Interviewer: What stands out at this site on the periplasmic heavy metal sensor from Rufibacter?

Designer: An exposed leucine on a largely polar helical surface, with the nanobody's side chains gathered around it. Every structure here, and every gain, loss or tie, is a computed estimate rather than a measurement.

Interviewer: The target sequence is: MKRIIFLLAFAFTTLASQAQNPAVTPEARAQSMTTTMTKHLKLNAAQANRVKTINLTSIQQLEQAKKDHKNDPRQLKATMDLISATRLESLKSVLSVTQFQQYQQQRERKLGIPAQAGTGGVPQGYDN

The starting nanobody, numbered sequentially along its chain, is: EVQLVESGGGLVQAGGSLRLSCAASGFTIRGNLMTWYRQAPGKEREWVAAIAASGKTDYADSVKGRFTISRDNSKNTVYLQMNSLKPEDTAVYYCNVVRVIEGAPPQNYWGQGTQVTVSS

In silico complex, binder last:
């Protein structure tokens, strides 16, 4: 079994609809998220590349979850929480301790969510 | 290179149990969201259970309370413990990961699957 899903995703989405909605491509969304994070966290080039790959992976996981849980918003939300938890672990392995704390603090301010709702416990920020 | 190999399937009577394994090679499962799917003949692939890098889990309603997903990062393996099996659980079970690859787009990997057949 070859990587049929990879070929189908890139062949059909890039040829059929990309010209009309470039902002909806996983790659464009991942780049936008990464550009913002690079600026706010002062990522070096190696970190930014790895963060971009992590963000793209999470976006592709979300697209798969939307297909898996069509018309089941409760299950979709639960799967999104798993994706977010996994993304945080990946970011923790790429960012310095200080950058990760800053990321979580910036997320808390943007979302207005207290620390008790977080996946990292006491730290001030959360992912997403 | 990257492989996911499922095992542990077989024929079992309704009410019985099976433990599926998904052994990964070519990458470490640590840090990855790992998912089990199943596909019965003539039906679309169905999401069954997932386990996040943190250890958090979730299950399809049809298997909740009967199936348990787990991971052992030291053995690079994901498990699906299936209890109280029903004929409608009959399917090929697949392990799946959407994996981060430096310098390339993420890749969606599937195993070859393991057959589970539940007789009444």
């Amino acid at each position: 079994m070859k990587r049929i899903i990879f070929l189908l995703a890139f062949a059909f989405t890039t040829l059929a609809s990309q010209a009309q909605n470039p902002a909806v491509t996983p790659e464009a969304r991942a780049q936008s998220m990464t550009t913002t994070m690079t600026k706010h966290l002062k990522l070096n080039a190696a970190q930014a590349n790895r963060v971009k790959t992590i963000n793209l992976t999470s976006i592709q996981q979300l697209e798969q979850a939307k297909k898996d849980h069509k018309n089941d918003p409760r299950q979709l939300k639960a799967t999104m929480d798993l994706i977010s938890a996994t993304r945080l672990e990946s970011l923790k392995s790429v960012l310095s301790v200080t950058q990760f704390q800053q990321y979580q603090q910036q997320r808390e301010r943007k979302l207005g969510i207290p620390a008790q709702a977080g996946t990292g416990g006491v730290p001030q920020g959360y992912d997403n | 290179e990257v492989q996911l190999v499922e095992s542990g399937g077989g024929l079992v009577q309704a009410g019985g149990s099976l433990r599926l394994s998904c052994a990964a090679s070519g990458f470490t499962i640590r840090g990855n969201l790992m998912t089990w799917y199943r596909q019965a003949p003539g039906k679309e692939r169905e999401w069954v259970a997932a386990i996040a890098a943190s250890g958090k889990t979730d299950y399809a309603d049809s298997v909740k309370g009967r199936f348990t997903i787990s991971r052992d990062n030291s053995k690079n393996t994901v498990y699906l413990q299936m209890n109280s099996l029903k004929p409608e659980d009959t399917a090929v079970y697949y392990c799946n990961v959407v994996r981060v690859i430096e310098g390339a787009p993420p890749q969606n990997y599937w195993g070859q699957g393991t057959q589970v057949t539940v007789s009444s």

How do they meet?

Designer: That leucine is the target's Leu82, covered by the binder's Leu33 and CDR2 loop. The binder's Tyr37, Asn96 and Asn108 hydrogen-bond to the target's Gln64, while CDR3 lies along the helix from Thr53 to Gln61.

Interviewer: What about the binder mutations tyrosine 59 to leucine and proline 105 to phenylalanine?

Designer: Tyr59 in CDR2 only grazes the target's Gln75, and Pro105 in CDR3 has no lasting contact. Predicted binding is reduced, so the starting design remains the running best. Leu59 still grazes Gln75 and Phe105 finds no steady partner, which leaves the loss unexplained.

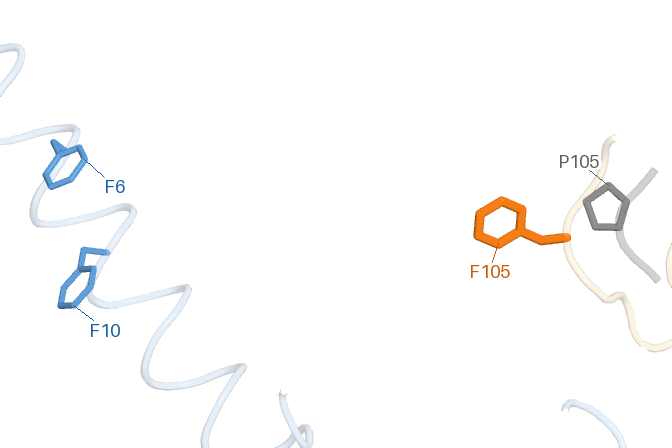
Proline 105 to phenylalanine near the target's Phe6 and Phe10, with the old side chain gray, the new one orange and target residues blue. These views use one predicted model apiece and draw its polar contacts as dashes; the text goes by what most predictions agree on, which may be fewer bonds.

Interviewer: And aspartate 58 to asparagine?

Designer: Asp58 in CDR2 hydrogen-bonds to the target's Gln75 and rests against Leu82. This mutation is expected to enhance affinity, and the mutant becomes the running best. Asn58 keeps both contacts and adds a hydrogen bond to Thr79. The binder's Tyr59 backbone also bonds to Gln75, though its Trp47 leaves that residue. A neutral amide can both donate and accept hydrogen bonds, and is probably easier to bury beside a leucine than a charge is.

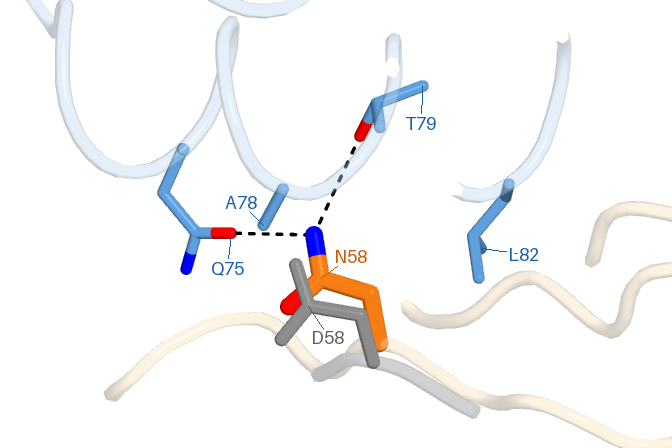
Aspartate 58 to asparagine, with the target's Gln75, Ala78, Thr79 and Leu82.

Interviewer: How does glycine 31 to serine fare?

Designer: Gly31 in CDR1 just brushes the target's Thr86 and Ser90. Predicted binding is essentially unchanged, and the glycine stays. Serine brushes the same residues, apparently too small to add a useful contact.

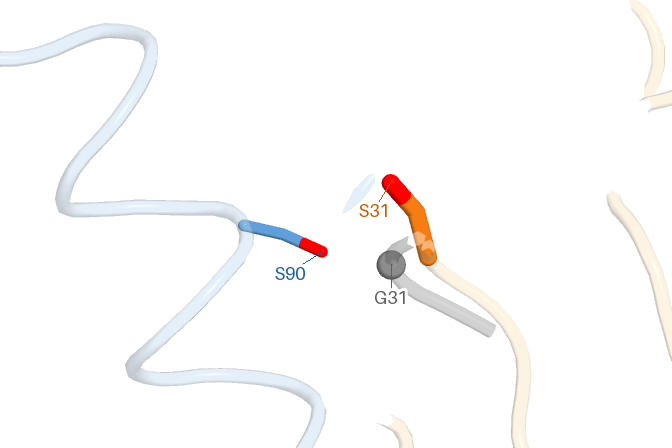
Glycine 31 to serine, with the target's Ser90.

Interviewer: What happens with leucine 33 to aspartate?

Designer: Leu33 in CDR1 sits against the target's Gln61 and Leu82. The mutation is predicted to diminish binding sharply, and it is dropped. No reliable binding arrangement emerges. The likely cause is the loss of hydrophobic packing on Leu82, perhaps compounded by burying a charge.

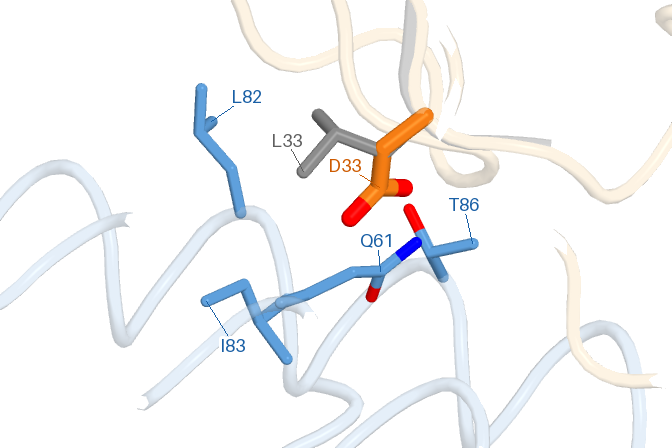
Leucine 33 to aspartate, laid onto the earlier pose, with the target's Gln61, Leu82, Ile83 and Thr86.

Interviewer: Take serine 54 to aspartate together with glutamine 107 to leucine.

Designer: Ser54 in CDR2 lightly touches the target's Ala85, while Gln107 in CDR3 has no steady partner. The modelled interface improves, and both mutations join the running best. Asp54 lies against Glu89, Leu107 makes no lasting contact, and the binder's Lys56 comes off Leu82. Two acids side by side would normally repel, so the contacts offer no clear explanation, and neither mutation can be credited alone.

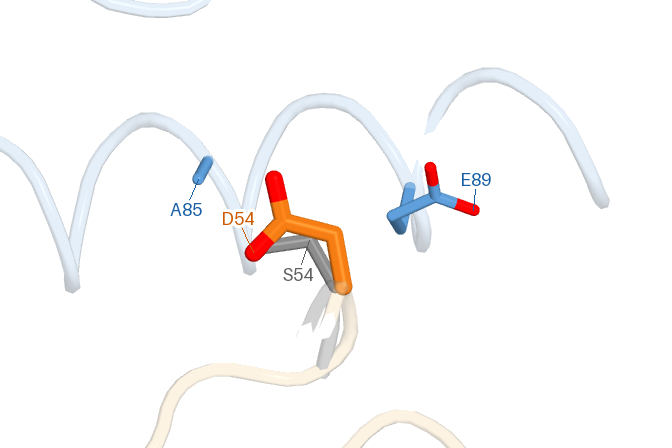
Serine 54 to aspartate, with the target's Ala85 and Glu89.

Interviewer: What of the binder's threonine 57 to isoleucine, with valine 98 to glutamine?

Designer: Thr57 in CDR2 skims the target's Leu82, and Val98 in CDR3 presses on Gln60 and Gln61. The pair is expected to reduce affinity greatly, so neither is kept. The nanobody adopts a different pose, with Gln98 faintly touching the target's Val24 and Arg29 and Ile57 holding nothing steadily. Losing valine's compact nonpolar fit may matter, but the isoleucine could also be responsible.

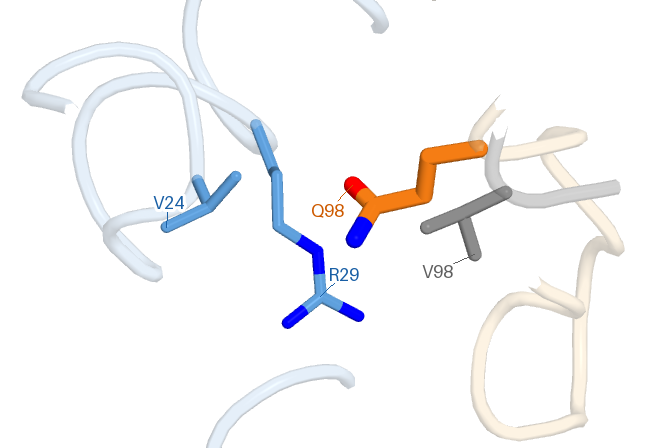
Valine 98 to glutamine, with the old binder laid onto the new pose beside the target's Val24 and Arg29.

Interviewer: Suppose threonine 57 to isoleucine comes with alanine 53 to arginine instead.

Designer: Thr57 has that glancing contact with Leu82. Ala53 in CDR2 nestles against the target's Thr86 and Glu89, its backbone hydrogen-bonded to Thr86. The modelled interface deteriorates severely, and the running best stands. The mutant has no dependable pose. Arginine may fit poorly so close to the helix, although Ile57 features in both of these large losses and cannot be cleared.

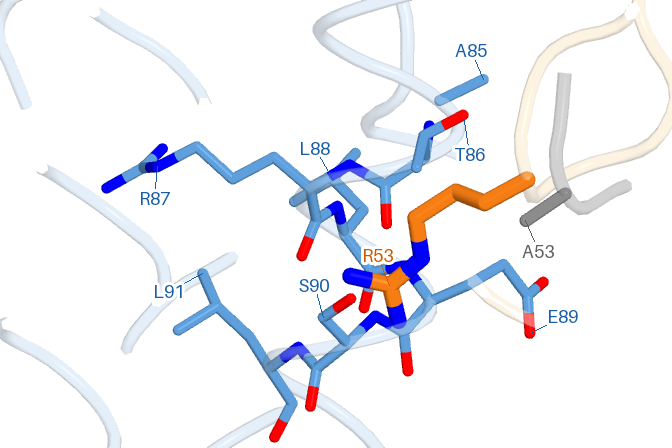
Alanine 53 to arginine, laid onto the earlier pose, with the target's stretch from Ala85 to Leu91.

Interviewer: How about leucine 33 to glycine plus aspartate 54 to asparagine?

Designer: Leu33 contacts the target's Gln61 and Leu82, and Asp54 contacts Glu89. Predicted binding is greatly reduced, and both mutations are discarded. The nanobody cannot be placed with confidence. Glycine removes the hydrophobic side chain, as aspartate did at position 33, which suggests that this packing matters. The contribution of Asn54 is unknown.

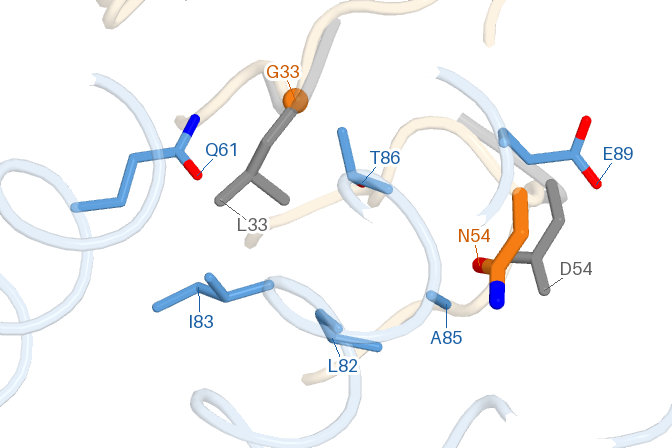
Leucine 33 to glycine and aspartate 54 to asparagine, laid onto the earlier pose, with target residues including Gln61, Leu82 and Glu89.

Interviewer: What does glycine 31 to leucine do alongside arginine 99 to threonine?

Designer: Gly31 hardly reaches the target's Thr86 and Ser90, and Arg99 in CDR3 has no regular contact. Together the mutations are predicted to boost binding, giving a new running best. Leu31 lies against Glu89 and hydrogen-bonds to Ser90 through its backbone, while Thr99 has no steady partner. The binder's Tyr37 and Asn96 regain bonds to Gln64 that had lapsed along the way, and its Pro106 settles on the target's Thr57. Leucine plausibly covers the nonpolar stem of Glu89, beyond serine's reach, but Thr99 may help indirectly.

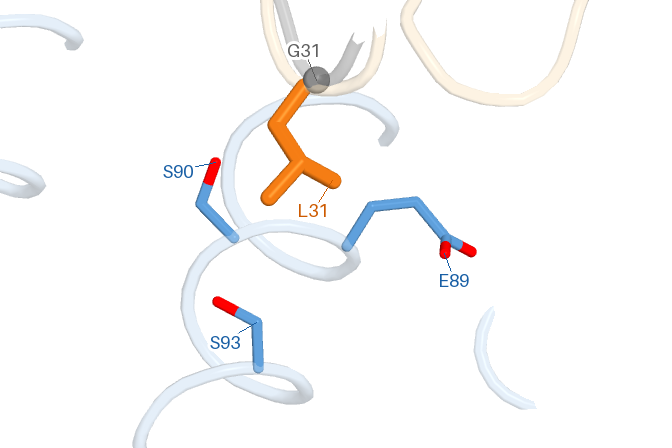
Glycine 31 to leucine, with the target's Glu89, Ser90 and Ser93.

Interviewer: And alanine 53 to methionine with asparagine 58 to glycine?

Designer: Ala53 contacts the target's Thr86 and Glu89, while Asn58 bonds to Gln75 and Thr79 and leans on Leu82. The modelled interface deteriorates, so the mutant is set aside. Met53 preserves alanine's contacts, but Gly58 loses both hydrogen bonds and scarcely meets Leu82. The binder's Leu33 shifts from Leu82 to Ile83, and its Leu31 leaves Glu89. Thinner coverage of Leu82 is a plausible cause, though either mutation could contribute.

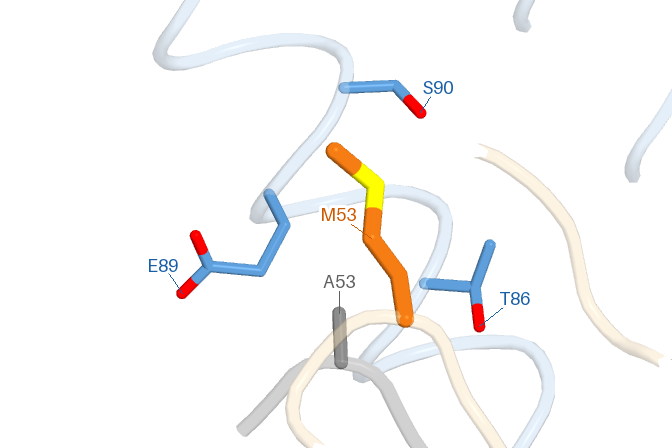
Alanine 53 to methionine, with the target's Thr86, Glu89 and Ser90.

Interviewer: What if asparagine 58 to glutamine is paired with asparagine 96 to tyrosine?

Designer: Asn58 holds the target's Gln75, Thr79 and Leu82, and Asn96 in CDR3 hydrogen-bonds to Gln64. Predicted binding is about the same, and both asparagines stay. Gln58 rests on Ala78 and Leu82, and Tyr96 on Gln64. The original hydrogen bonds go, as do those from the binder's Tyr37 and Asn108 to Gln64. Extra packing may offset them.

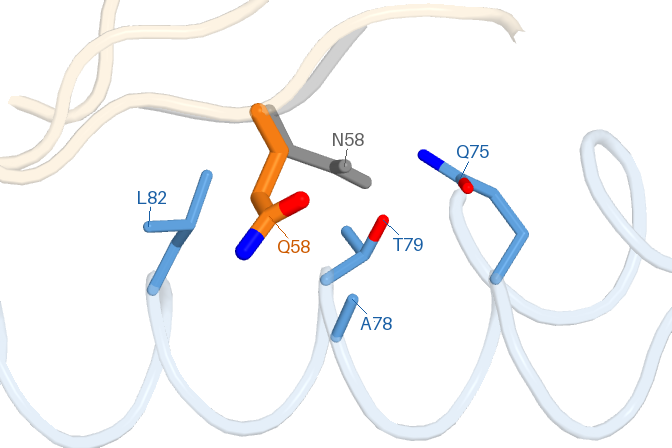
Asparagine 58 to glutamine, with the target's Gln75, Ala78, Thr79 and Leu82.

Interviewer: Consider asparagine 58 to histidine and asparagine 108 to arginine.

Designer: Asn58 starts with those same partners, and Asn108 in CDR3 bonds to the target's Gln64. No real change in affinity is expected, so the running best holds. His58 bonds to Gln75 and lies against Ala78 and Leu82, while Arg108 leans on Gln64. The binder's Asp61 gains a bond to Gln75, but Tyr59 loses its own, and Tyr37 and Asn96 lose theirs to Gln64. Again, packing seems to substitute for hydrogen bonds.

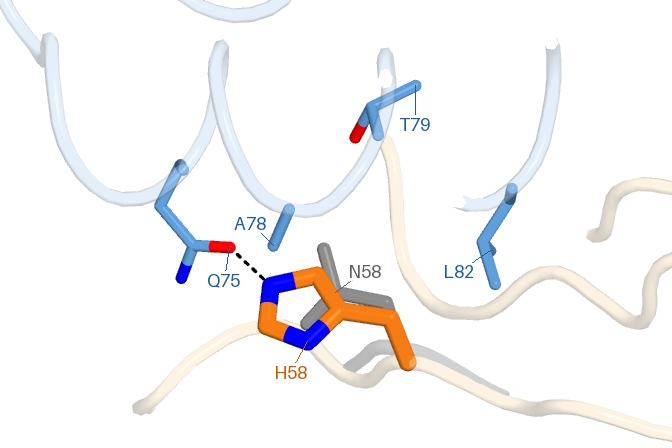
Asparagine 58 to histidine, with the target's Gln75, Ala78, Thr79 and Leu82.

Interviewer: Where do leucine 31 to arginine and valine 98 to tyrosine lead?

Designer: Leu31 engages the target's Glu89 and Ser90, and Val98 sits on Gln61. This combination is predicted to diminish binding and is not carried forward. Arg31 moves to Ser93, forming no salt bridge with Glu89. Tyr98 spreads over Thr57, Gln60 and Gln61 and bonds to Gln60, but the binder's Pro106 loses its backbone bond there, and Tyr37 and Asn96 lose theirs to Gln64. The ring may crowd its neighbours, or the loss of Leu31 may be the greater cost.

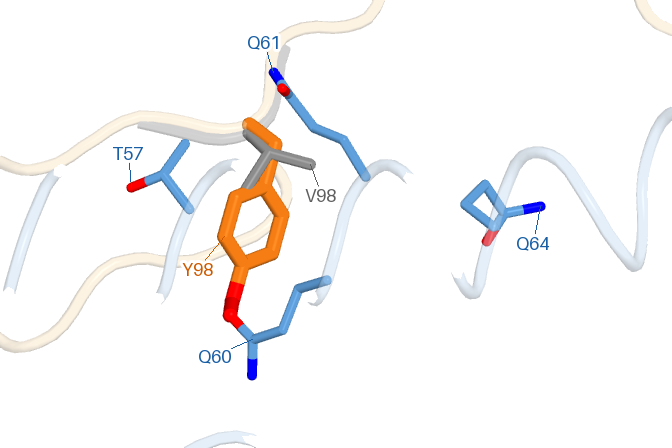
Valine 98 to tyrosine, with the target's Thr57, Gln60, Gln61 and Gln64.

Interviewer: What about valine 98 to isoleucine by itself?

Designer: Val98 rests on the target's Gln61. The modelled interface holds roughly level, and valine is retained. Ile98 reaches Gln60 as well, while the binder's Tyr37 and Asn96 lose their bonds to Gln64. A similar branched, nonpolar side chain appears to be tolerated without adding anything overall.

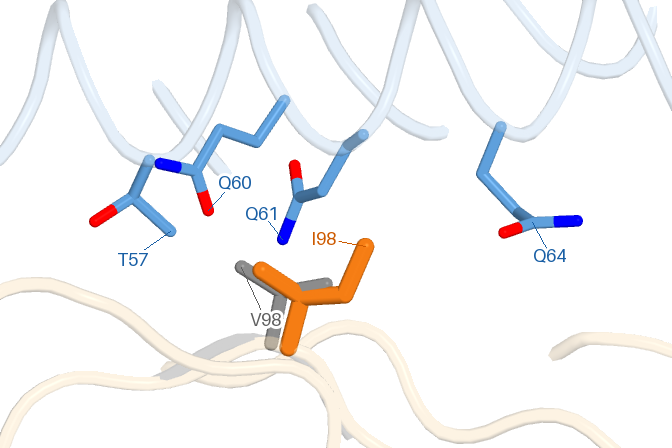
Valine 98 to isoleucine, with the target's Thr57, Gln60, Gln61 and Gln64.

Interviewer: And leucine 31 to glutamate with isoleucine 51 to proline?

Designer: Leu31 meets the target's Glu89 and Ser90, whereas Ile51 at the base of CDR2 only grazes Leu82. Predicted binding is drastically reduced, so neither mutation stays. No trustworthy pose is found. Glutamate could repel Glu89, and proline could distort the strand supporting CDR2, but the two effects cannot be separated.

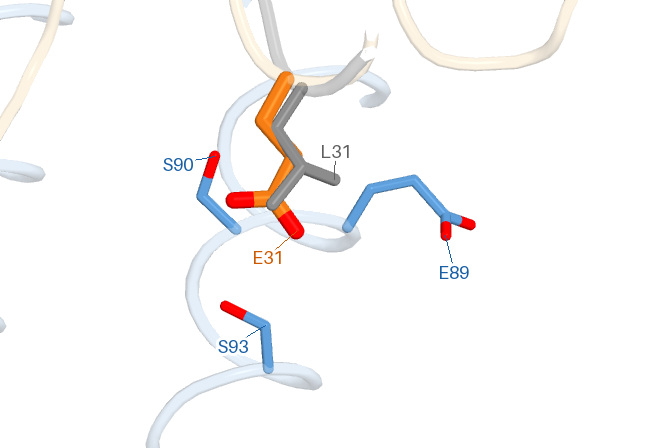
Leucine 31 to glutamate, laid onto the earlier pose, with the target's Glu89, Ser90 and Ser93.

Interviewer: How does valine 100 to phenylalanine compare?

Designer: Val100 in CDR3 touches the target's Thr53. Predicted binding is effectively unchanged, and the valine remains. Phe100 touches the same residue, while the binder's Pro106 trades its backbone bond to Gln60 for packing. This edge of the site seems to have room for a ring but little reward for one.

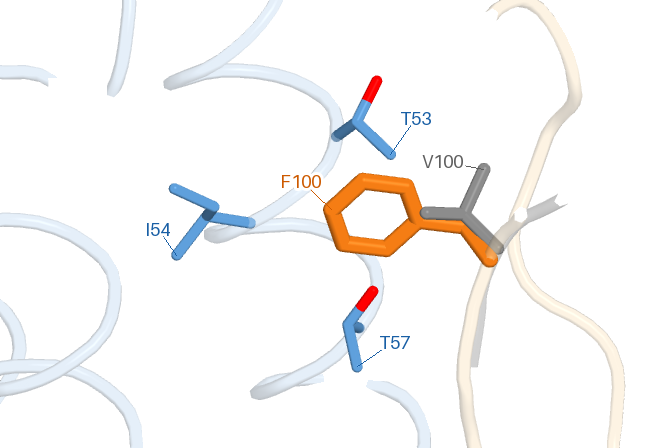
Valine 100 to phenylalanine, with the target's Thr53, Ile54 and Thr57.

Interviewer: Which design comes out best overall?

Designer: The one carrying Leu31, Asp54, Asn58, Thr99 and Leu107. Its modelled interface is confident, and predicted binding is greatly improved over the start. Its sequence is: EVQLVESGGGLVQAGGSLRLSCAASGFTIRLNLMTWYRQAPGKEREWVAAIAADGKTNYADSVKGRFTISRDNSKNTVYLQMNSLKPEDTAVYYCNVVTVIEGAPPLNYWGQGTQVTVSS

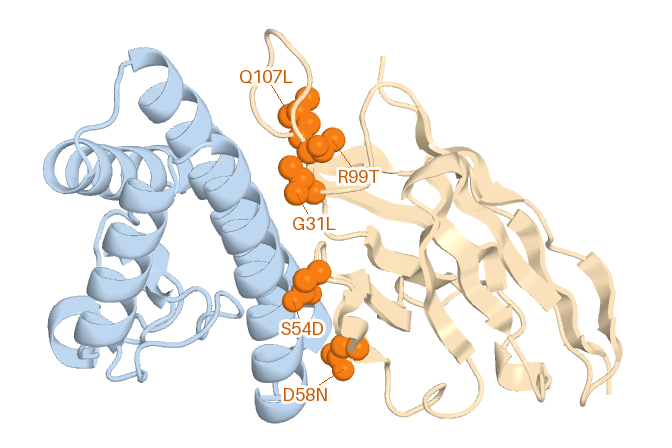
The final complex, target pale blue and binder pale orange, with side chains that differ from the start as orange spheres.

Interviewer: So what does this target want from a binder?

Designer: The predictions favor hydrophobic cover for the target's Leu82, notably from the binder's Leu33, and a neutral polar side chain at binder position 58. Asparagine there reaches Gln75 and Thr79, and mutants with glutamine or histidine do about as well. Along the target's Thr86, Glu89 and Ser90, the favored design uses Leu31, Ala53 and Asp54, though none is shown to help in isolation. On the other helix, valine or isoleucine at binder position 98 suits Gln61. The binder's Tyr37, Asn96 and Asn108 bond to Gln64, but those bonds look exchangeable for packing.

The clearest thing to avoid is losing the hydrophobic side chain at binder position 33. On weaker evidence from paired mutations, the predictions also disfavor a charge at 31, proline at 51, long side chains at 53, isoleucine at 57, glycine at 58, and glutamine or tyrosine at 98.